The target was a DUF222 domain-containing protein from Pseudomonadota.

Target sequence: MDQMDERVARLKTAEDCEQFAKNALERNRPDLANEARKRAVELRAEACSASTQVEQECLAAVYAYEEVLTAKKHHRARASTTWQAINRHGLLHAVERAVNRGAELPHHPALLEMGLQDHAFEAVVVRHPELFSAQTVQRSRRRVDEWKRIPQSLRVKDGSSGGARTTMDDGIDRADDSRVERITR

Starting minibinder sequence: MSEEEENRLFRELEEVVREIVGEDAESREPLLDAIYDAPEANDEPTKIILKKVREYLKSGGDPKTLKRLARILEELSDEFEFLVEIIRREAER

Predicted starting complex, target first:
Amino acid sequence: MDQMDERVARLKTAEDCEQFAKNALERNRPDLANEARKRAVELRAEACSASTQVEQECLAAVYAYEEVLTAKKHHRARASTTWQAINRHGLLHAVERAVNRGAELPHHPALLEMGLQDHAFEAVVVRHPELFSAQTVQRSRRRVDEWKRIPQSLRVKDGSSGGARTTMDDGIDRADDSRVERITR
Amino acid sequence: MSEEEENRLFRELEEVVREIVGEDAESREPLLDAIYDAPEANDEPTKIILKKVREYLKSGGDPKTLKRLARILEELSDEFEFLVEIIRREAER
């Protein structure tokens, strides 16, 4: 469906997106929580003011990975070794190293469950194949193709329901209290 | 863990690595890369780390430096739990 929930589209900060996602989960709307998390990832990447589109996409992939780490550890987590790889090698090489770290990364099923697969490291590589080694591109394409074969039923979340219910008032945005102005920082 | 505390631990890690393999980048980079790769990789990074640790000890290096390396890694992340155990074992022999 090409409709985006208008409430998610209006969120201006990653912090507002996180609160919206929390509210959505409390109301058994993991689909809306996933939309809000995806927007939070994108907002965090935009705030870094990267000089190129591919660098912005690499940053979004790091923030998406942090969402996986946070979910796995059940508390806020930072991708500390990934940030150090970025400091040492730069964004593109850090992504390339992450893809080529030997065994397949175990976080990909979690990305799919969270609706963040477009921000996988491999997805960035596939979108920009001229910027990475042939080995990295081949590996990334194989993994992306494998993920496309995963049945949608394996992504079931607690309380998830089908249908176009986005036009009904579910109160998710009102649980954030006021809609008064907020200073984005 | 705060970003400030994390940065401090990574600076300490770099200091310990310099003590183990020396100050030149050609010696430090392979060990740092192996350490950062070890949590989610095959066994090749661990083999690189063990080789450097054993070379350090064989050259007369102080096992207390390895105990410090293990402590820094343990504070940085529980992802290093296996590596920490291996390094502590080497420091005790």

All the structures and binding outcomes here were computed, not measured.

## Step 1: E6R/F10W

The mutations E6R/F10W, in the binder's first helix, were predicted to be neutral. E6 had formed a salt bridge with target R78 and a hydrogen bond with S80, whereas arginine put like charges side by side. W10 kept the phenylalanine's packing against target S80 and Q84 and added a hydrogen bond to Q84, while binder Y36 lost touch with target T81. Gains and losses may have cancelled. The starting design remained the current lead, the one to beat.

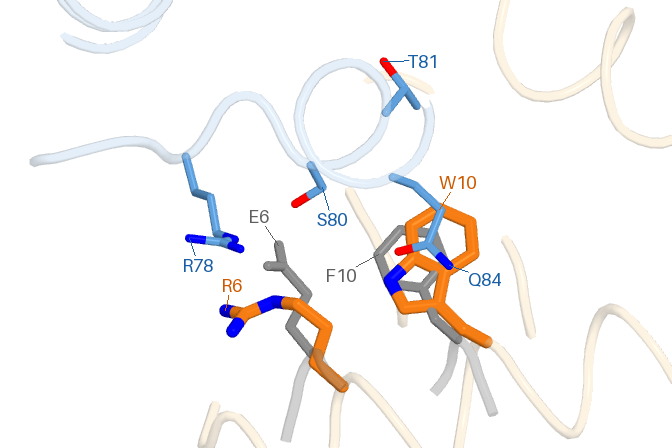
E6R/F10W near target R78, S80 and Q84, with old side chains in gray, new ones in orange and target residues in blue. Here and below, any dashes link polar atoms that lie close in one sampled model; the description keeps to bonds found in a majority of the models.

## Step 2: S27E/E40M

S27E/E40M was predicted to boost binding. Binder position 27 made no lasting target contact before or after. In the loop following helix 2, E40 had hydrogen-bonded to target Y65, and methionine instead nestled against Y65, A98 and F121. A flexible nonpolar chain plausibly suited that hydrophobic patch better than a carboxylate, though it was not tested alone. Binder D37 also gained a salt bridge to target R101, and binder D78 packed against target K73. This became the current lead.

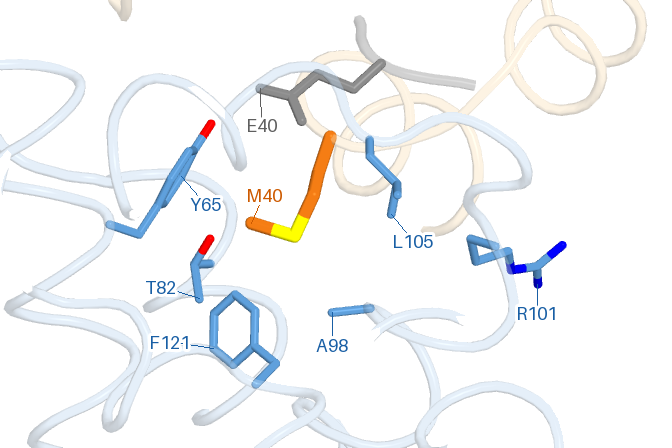
E40M among target Y65, A98 and F121.

## Step 3: E6Q/E79K

With E6Q/E79K, the binder was far less likely to bind, by the model. No reliable pose emerged, so only the old contacts offered clues. Glutamine removed the charge that had paired E6 with target R78. Lysine reversed the charge of E79, in helix 5, which had hydrogen-bonded to target Y65 and rested on L69. Either could have mattered, and neither was kept.

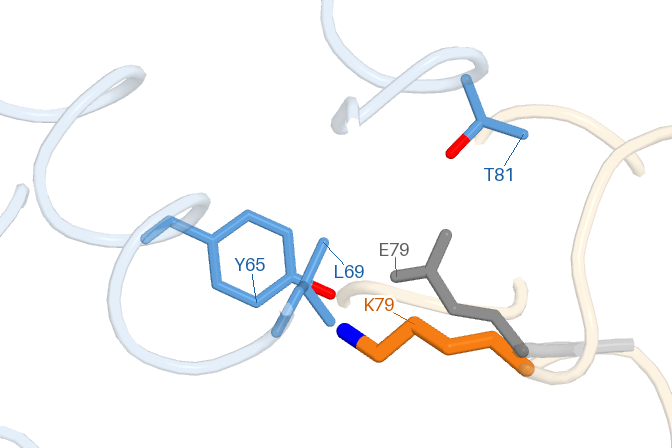
E79K near target Y65 and L69, with the variant overlaid on the earlier design's pose.

## Step 4: Y36F/A41L

Y36F/A41L was predicted to destabilize the complex severely, and the binder could not be placed with confidence. Y36, in helix 2, had lain against target T81, Q84 and R88. Its hydrogen bond to T81 involved backbone, and phenylalanine removed only the ring's hydroxyl. The small loop residue A41 had touched target R101, where leucine may have been too bulky. Both mutations were dropped.

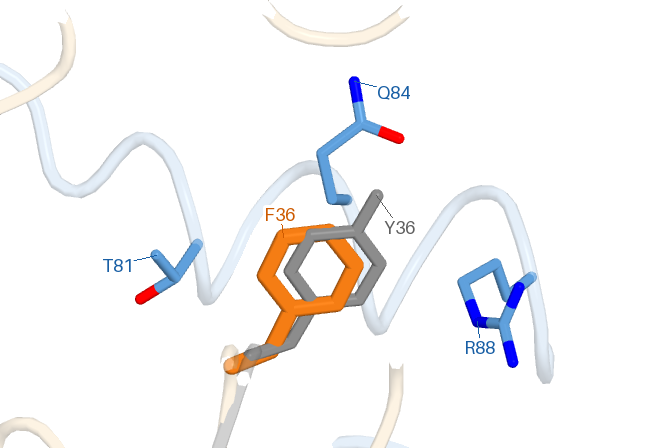
Y36F beside target T81, Q84 and R88, superimposed on the earlier design's pose.

## Step 5: E29D/D37M

E29D/D37M, both in helix 2, was inferior by the score. E29 had formed a salt bridge with target R88, which the shorter aspartate only grazed. M37 packed against target R97 and R101 and made a backbone hydrogen bond to R101, but gave up the aspartate's salt bridges to both. Packing apparently could not replace charge pairing on this arginine-rich surface. The current lead stood.

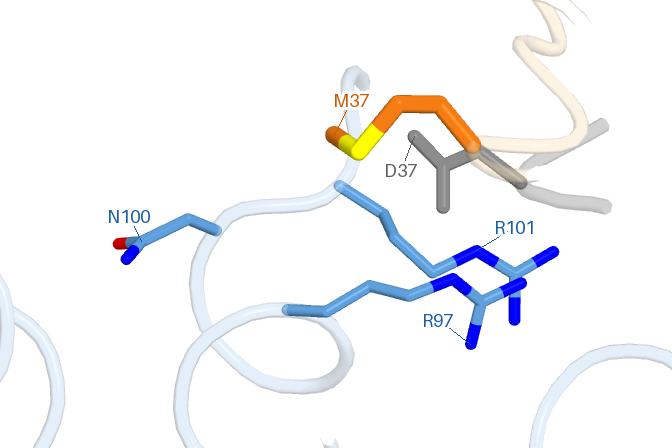
D37M next to target R97 and R101.

## Step 6: E6H/D33Y

The model rated E6H/D33Y as strongly deleterious and found no dependable pose. D33, in helix 2, had bridged target R88 and R97 while hydrogen-bonding to H89. Tyrosine put a large, uncharged ring in that basic cluster, and histidine removed the acid facing target R78. Losing both charges was a plausible cause, and the pair was discarded.

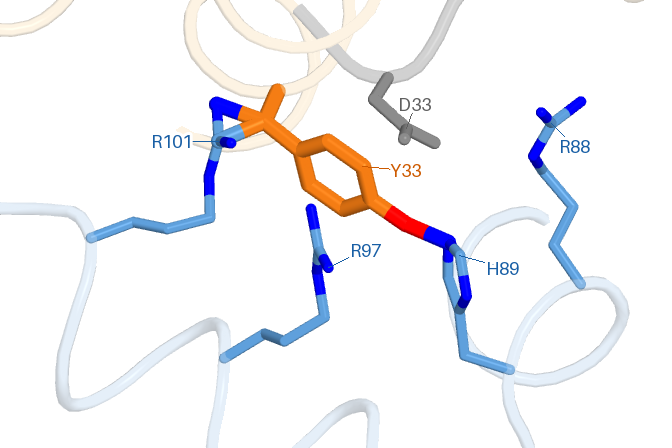
D33Y with target R88, H89 and R97.

## Step 7: E6R/F10A

Combining E6R with F10A was predicted to diminish binding sharply, leaving no trustworthy pose. The same arginine had been tolerated alongside W10 in step 1, so the comparison pointed to position 10, although the current lead had since changed elsewhere. Alanine could offer little of the ring's packing against target S80 and Q84, which may have mattered more with the R78 salt bridge gone. Neither mutation was retained.

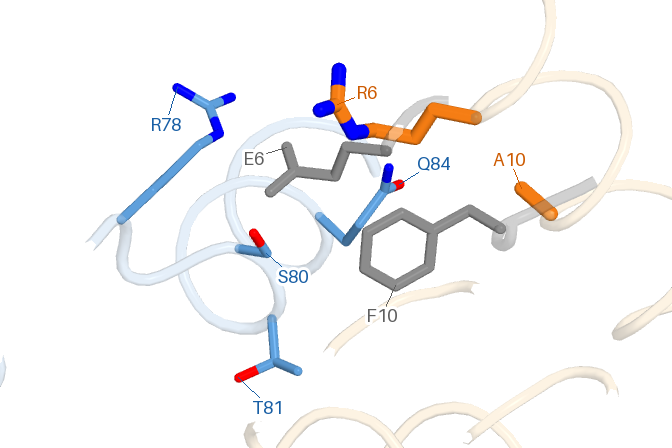
E6R/F10A facing target R78, S80 and Q84.

## Step 8: L32W/D33L

L32W/D33L made the binder much less likely to bind, by the model, and its position became uncertain. L32 had leaned on target R88, where tryptophan would need considerably more room. Leucine at 33 resembled aspartate in shape but could form neither its salt bridges nor its hydrogen bond to target H89. The current lead was unchanged.

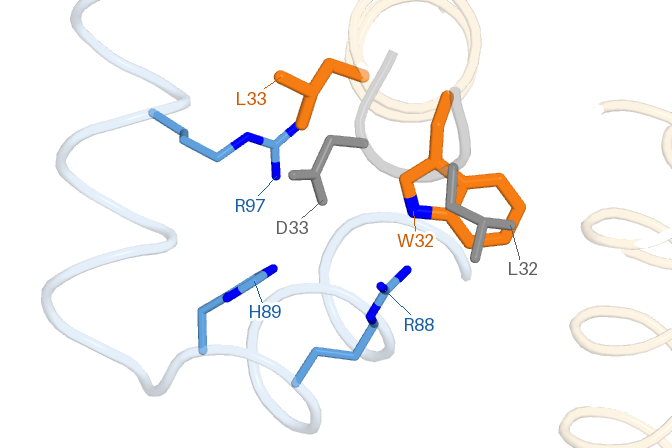
L32W/D33L near target R88, H89 and R97.

## Step 9: F10S/D33L

By the score, F10S/D33L was far inferior, and no convincing complex formed. Serine removed the ring that had covered target S80 and Q84, while leucine took the charge away from R88 and R97. Weakening the contacts of two binder helices at once may have left too little to hold the pose. The pair was set aside.

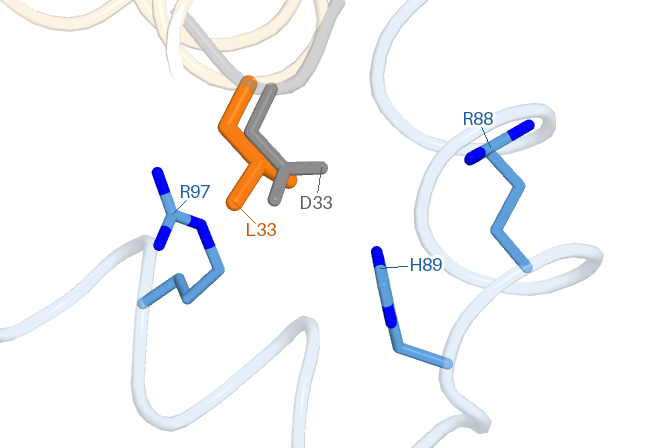
D33L among target R88, H89 and R97.

## Step 10: D33L/A41E

D33L/A41E was predicted to diminish binding. The binder did settle on the target, but in a shifted position. L33 packed against target H89 and R97 without the former salt bridges, and E41 merely brushed G102 and A103, whereas alanine had rested on R101.

The shift gave binder E14 a salt bridge to target R88. D37 traded its salt bridge to R101 for a backbone hydrogen bond, and M40 left target Y65 and F121 for P106. These new contacts seemed a poor exchange, and the variant was not kept.

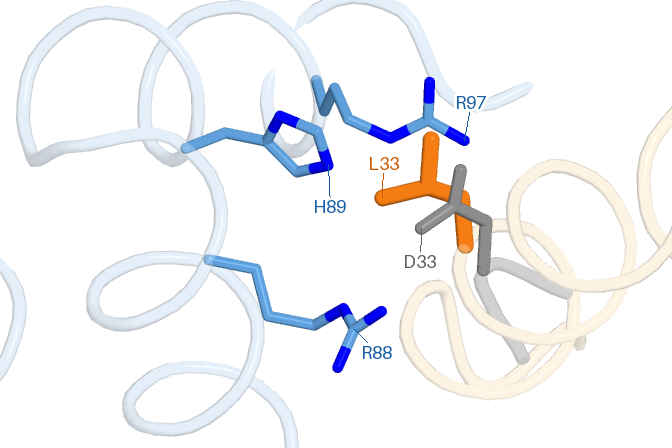
D33L alongside target R88, H89 and R97.

## Step 11: E29N/D33I

A large destabilization of the complex was predicted for E29N/D33I, with no well-defined pose. Both binder acids had paired with target R88, and D33 had also engaged R97 and H89. Neither asparagine nor isoleucine carried a charge, so R88 would have lost both partners together, a likely reason for the drop. The current lead stayed in place.

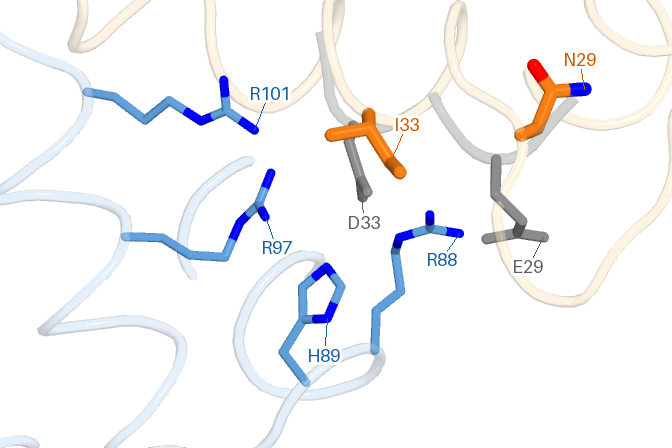
E29N/D33I near target R88, H89 and R97, with the variant laid over the earlier design's pose.

## Step 12: R8E/V84A

R8E/V84A was predicted to be beneficial. Neither binder position, in helices 1 and 5 respectively, touched the target consistently before or after. Elsewhere, binder E79 left target Y65 and L69 for a salt bridge with K72, and binder F80 lost contact with target T81. A more negative binder may have suited the basic site, or helix 5 may have settled differently, but the contacts gave no clear explanation. Both mutations joined the current lead.

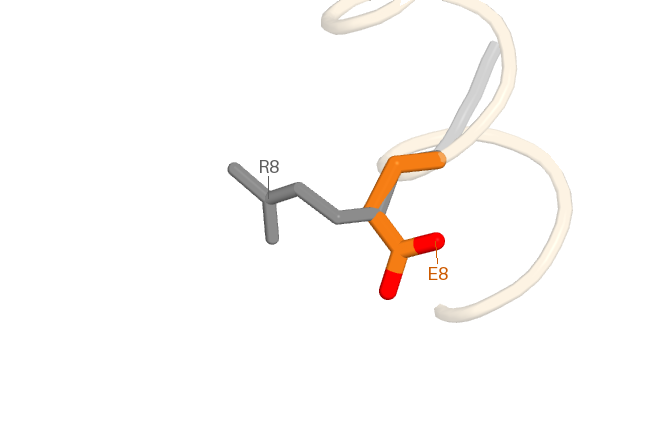
R8E, with no target residue near enough to be drawn.

## Step 13: D33S/P39H

Binding was predicted to fall steeply with D33S/P39H, and the model could not settle on a pose. Serine was small and polar but lacked the charge to pair with target R88 and R97. P39 had packed against target T81, and histidine would change that fit while loosening the loop's backbone. Their effects could not be separated, and both were dropped.

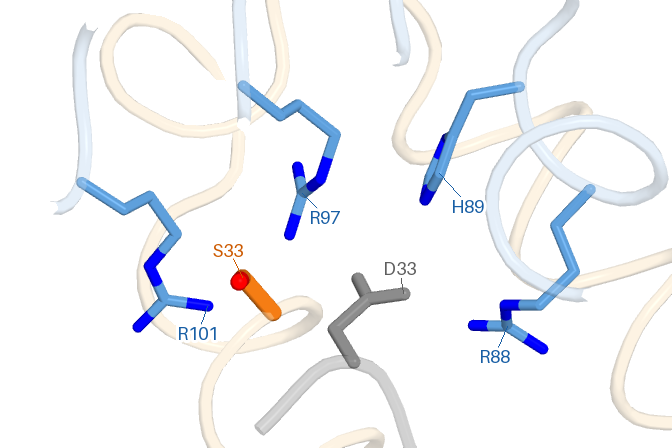
D33S near target R88, H89 and R97, overlaid on the earlier design's pose.

## Step 14: D33L/M40F

D33L/M40F scored as markedly inferior, without a credible pose. In the current lead, M40 lay against target Y65, T82 and F121. Phenylalanine was also hydrophobic, but its rigid ring may have fitted less readily. Since D33L again removed the salt bridges to target R88 and R97, this step said little about F40 itself. Neither was carried forward.

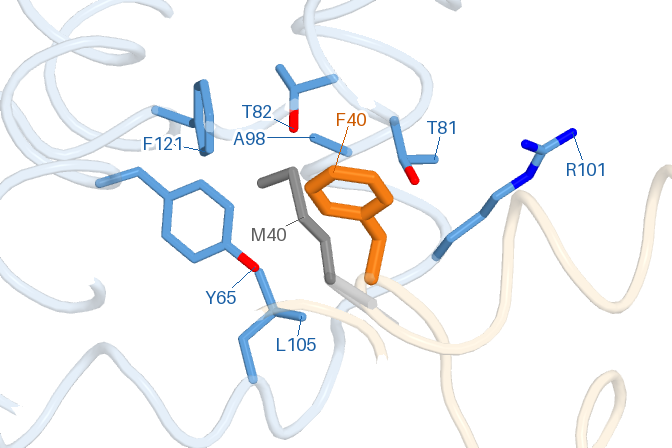
M40F among target Y65, T82 and F121.

## Step 15: E6Y/E44K

The model judged E6Y/E44K far less likely to bind and gave no reliable placement. Tyrosine could not reproduce E6's salt bridge to target R78. E44, in helix 3, had only skimmed target R101, but lysine there would bring a positive charge toward that arginine. Poorer charge matching at both sites was a reasonable explanation. The current lead held.

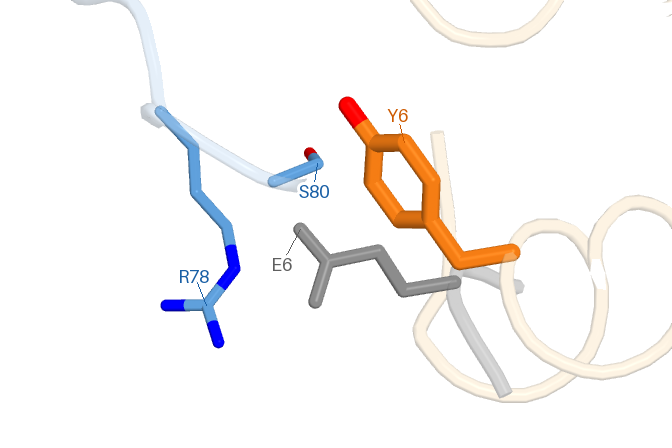
E6Y beside target R78 and S80.

## Step 16: L32K/I35L

L32K/I35L, in helix 2, was predicted to be highly deleterious, and the pose became unreliable. Lysine put a positive charge where leucine had packed against target R88, inviting repulsion. I35 had made only a glancing contact with target T81, though a change in its branching could have disturbed the binder's own packing. The pair was not adopted.

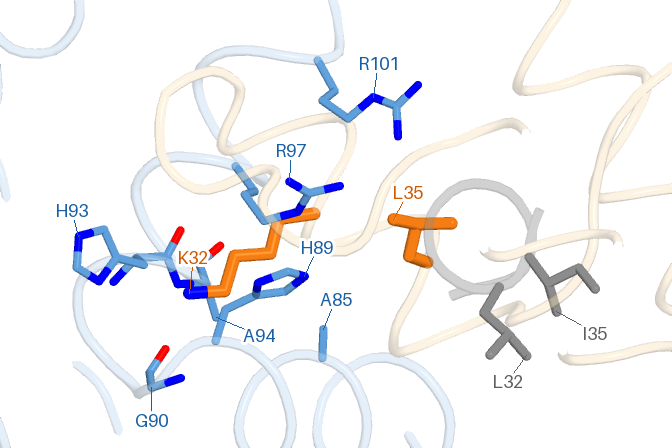
L32K/I35L near target A85, H89 and R97, superimposed on the earlier design's pose.

## Step 17: F10M/E79Q

F10M/E79Q was predicted to destabilize the complex greatly, with no assured pose. Methionine preserved hydrophobicity but lacked the flat ring that had lain against target S80 and Q84. Glutamine preserved the size of E79 but lacked the charge for its salt bridge with target K72. Either loss might have been responsible, and both mutations were left behind.

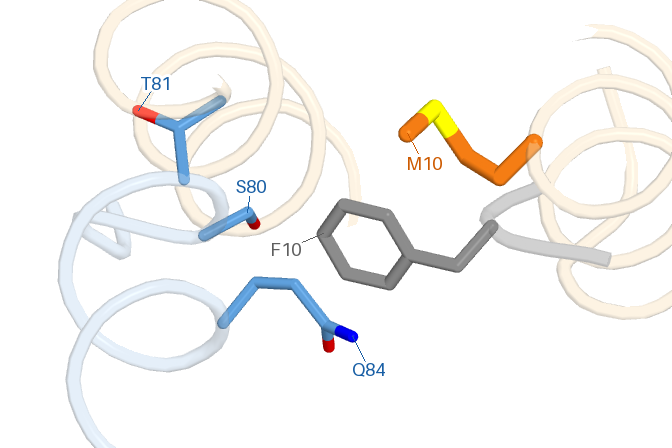
F10M near target S80 and Q84, with the variant placed on the earlier design's pose.

## Step 18: Y36L/F82P

Y36L/F82P was superior by the score. Leucine kept the tyrosine's packing against target T81 and Q84 and exchanged R88 for A85. Binder position 82, in helix 5, had no regular target contact either way. Binder E6 and N7 both gained hydrogen bonds to target Q84, with E6 also packing against it, while F10 lost target S80 and M40 lost T82. The smaller leucine may have let helix 1 settle around Q84, though proline could also have reshaped the binder. Both mutations were kept.

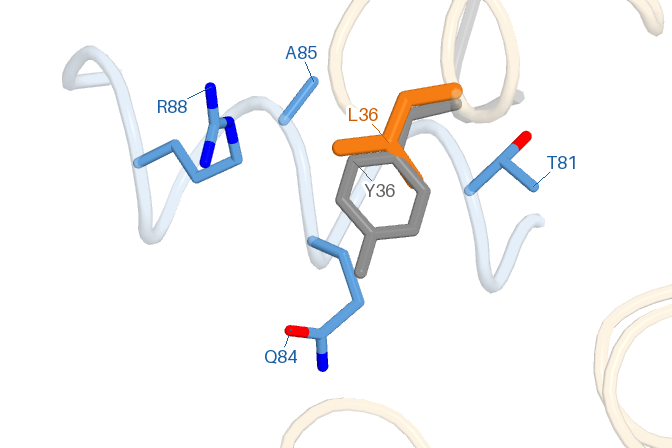
Y36L with target T81, Q84, A85 and R88.

## What the target favored

The best design came from step 18 and carried R8E/S27E/Y36L/E40M/F82P/V84A. It was far more likely to bind than the starting design, by the model, and its predicted interface was confident.

Final sequence: MSEEEENELFRELEEVVREIVGEDAEEREPLLDAILDAPMANDEPTKIILKKVREYLKSGGDPKTLKRLARILEELSDEFEPLAEIIRREAER

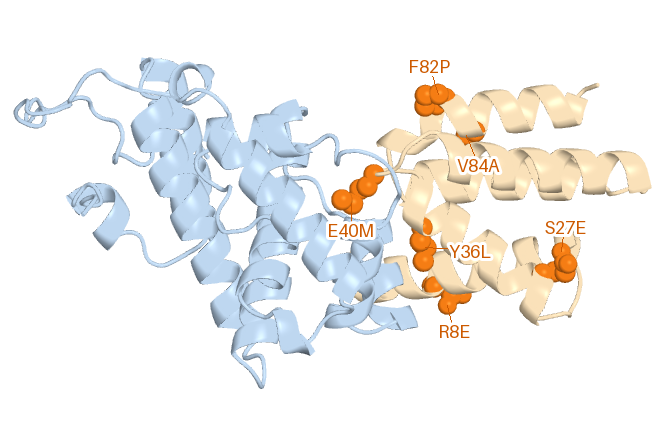
The final complex, with the target in pale blue, the binder in pale orange and the side chains that differed from the start as orange spheres.

Above all, the predictions favored acids facing the target's arginines: binder E29 against R88, D33 between R88 and R97 and beside H89, and D37 against R97 and R101. Every variant that replaced D33 fared worse, though each carried a second mutation. Binder E6 paired with target R78 and, along with N7, hydrogen-bonded to Q84. Its replacement was tolerated only alongside W10.

Around these charges, the predictions favored well-fitted nonpolar side chains. These were an aromatic ring at binder position 10 against target Q84, leucine at 32 against R88, leucine at 36 against T81, Q84 and A85, and methionine at 40 against Y65 and F121. Binder P39 and F80 on target T81, A41 on R101 and D78 on K73 completed the interface.

The predictions disfavored variants that neutralized the helix 2 acids or shortened E29, placed lysine near the target's arginines, removed the ring at position 10, or added bulk at 32 or 41. Because mutations always came in pairs, these preferences were inferences from the overall pattern.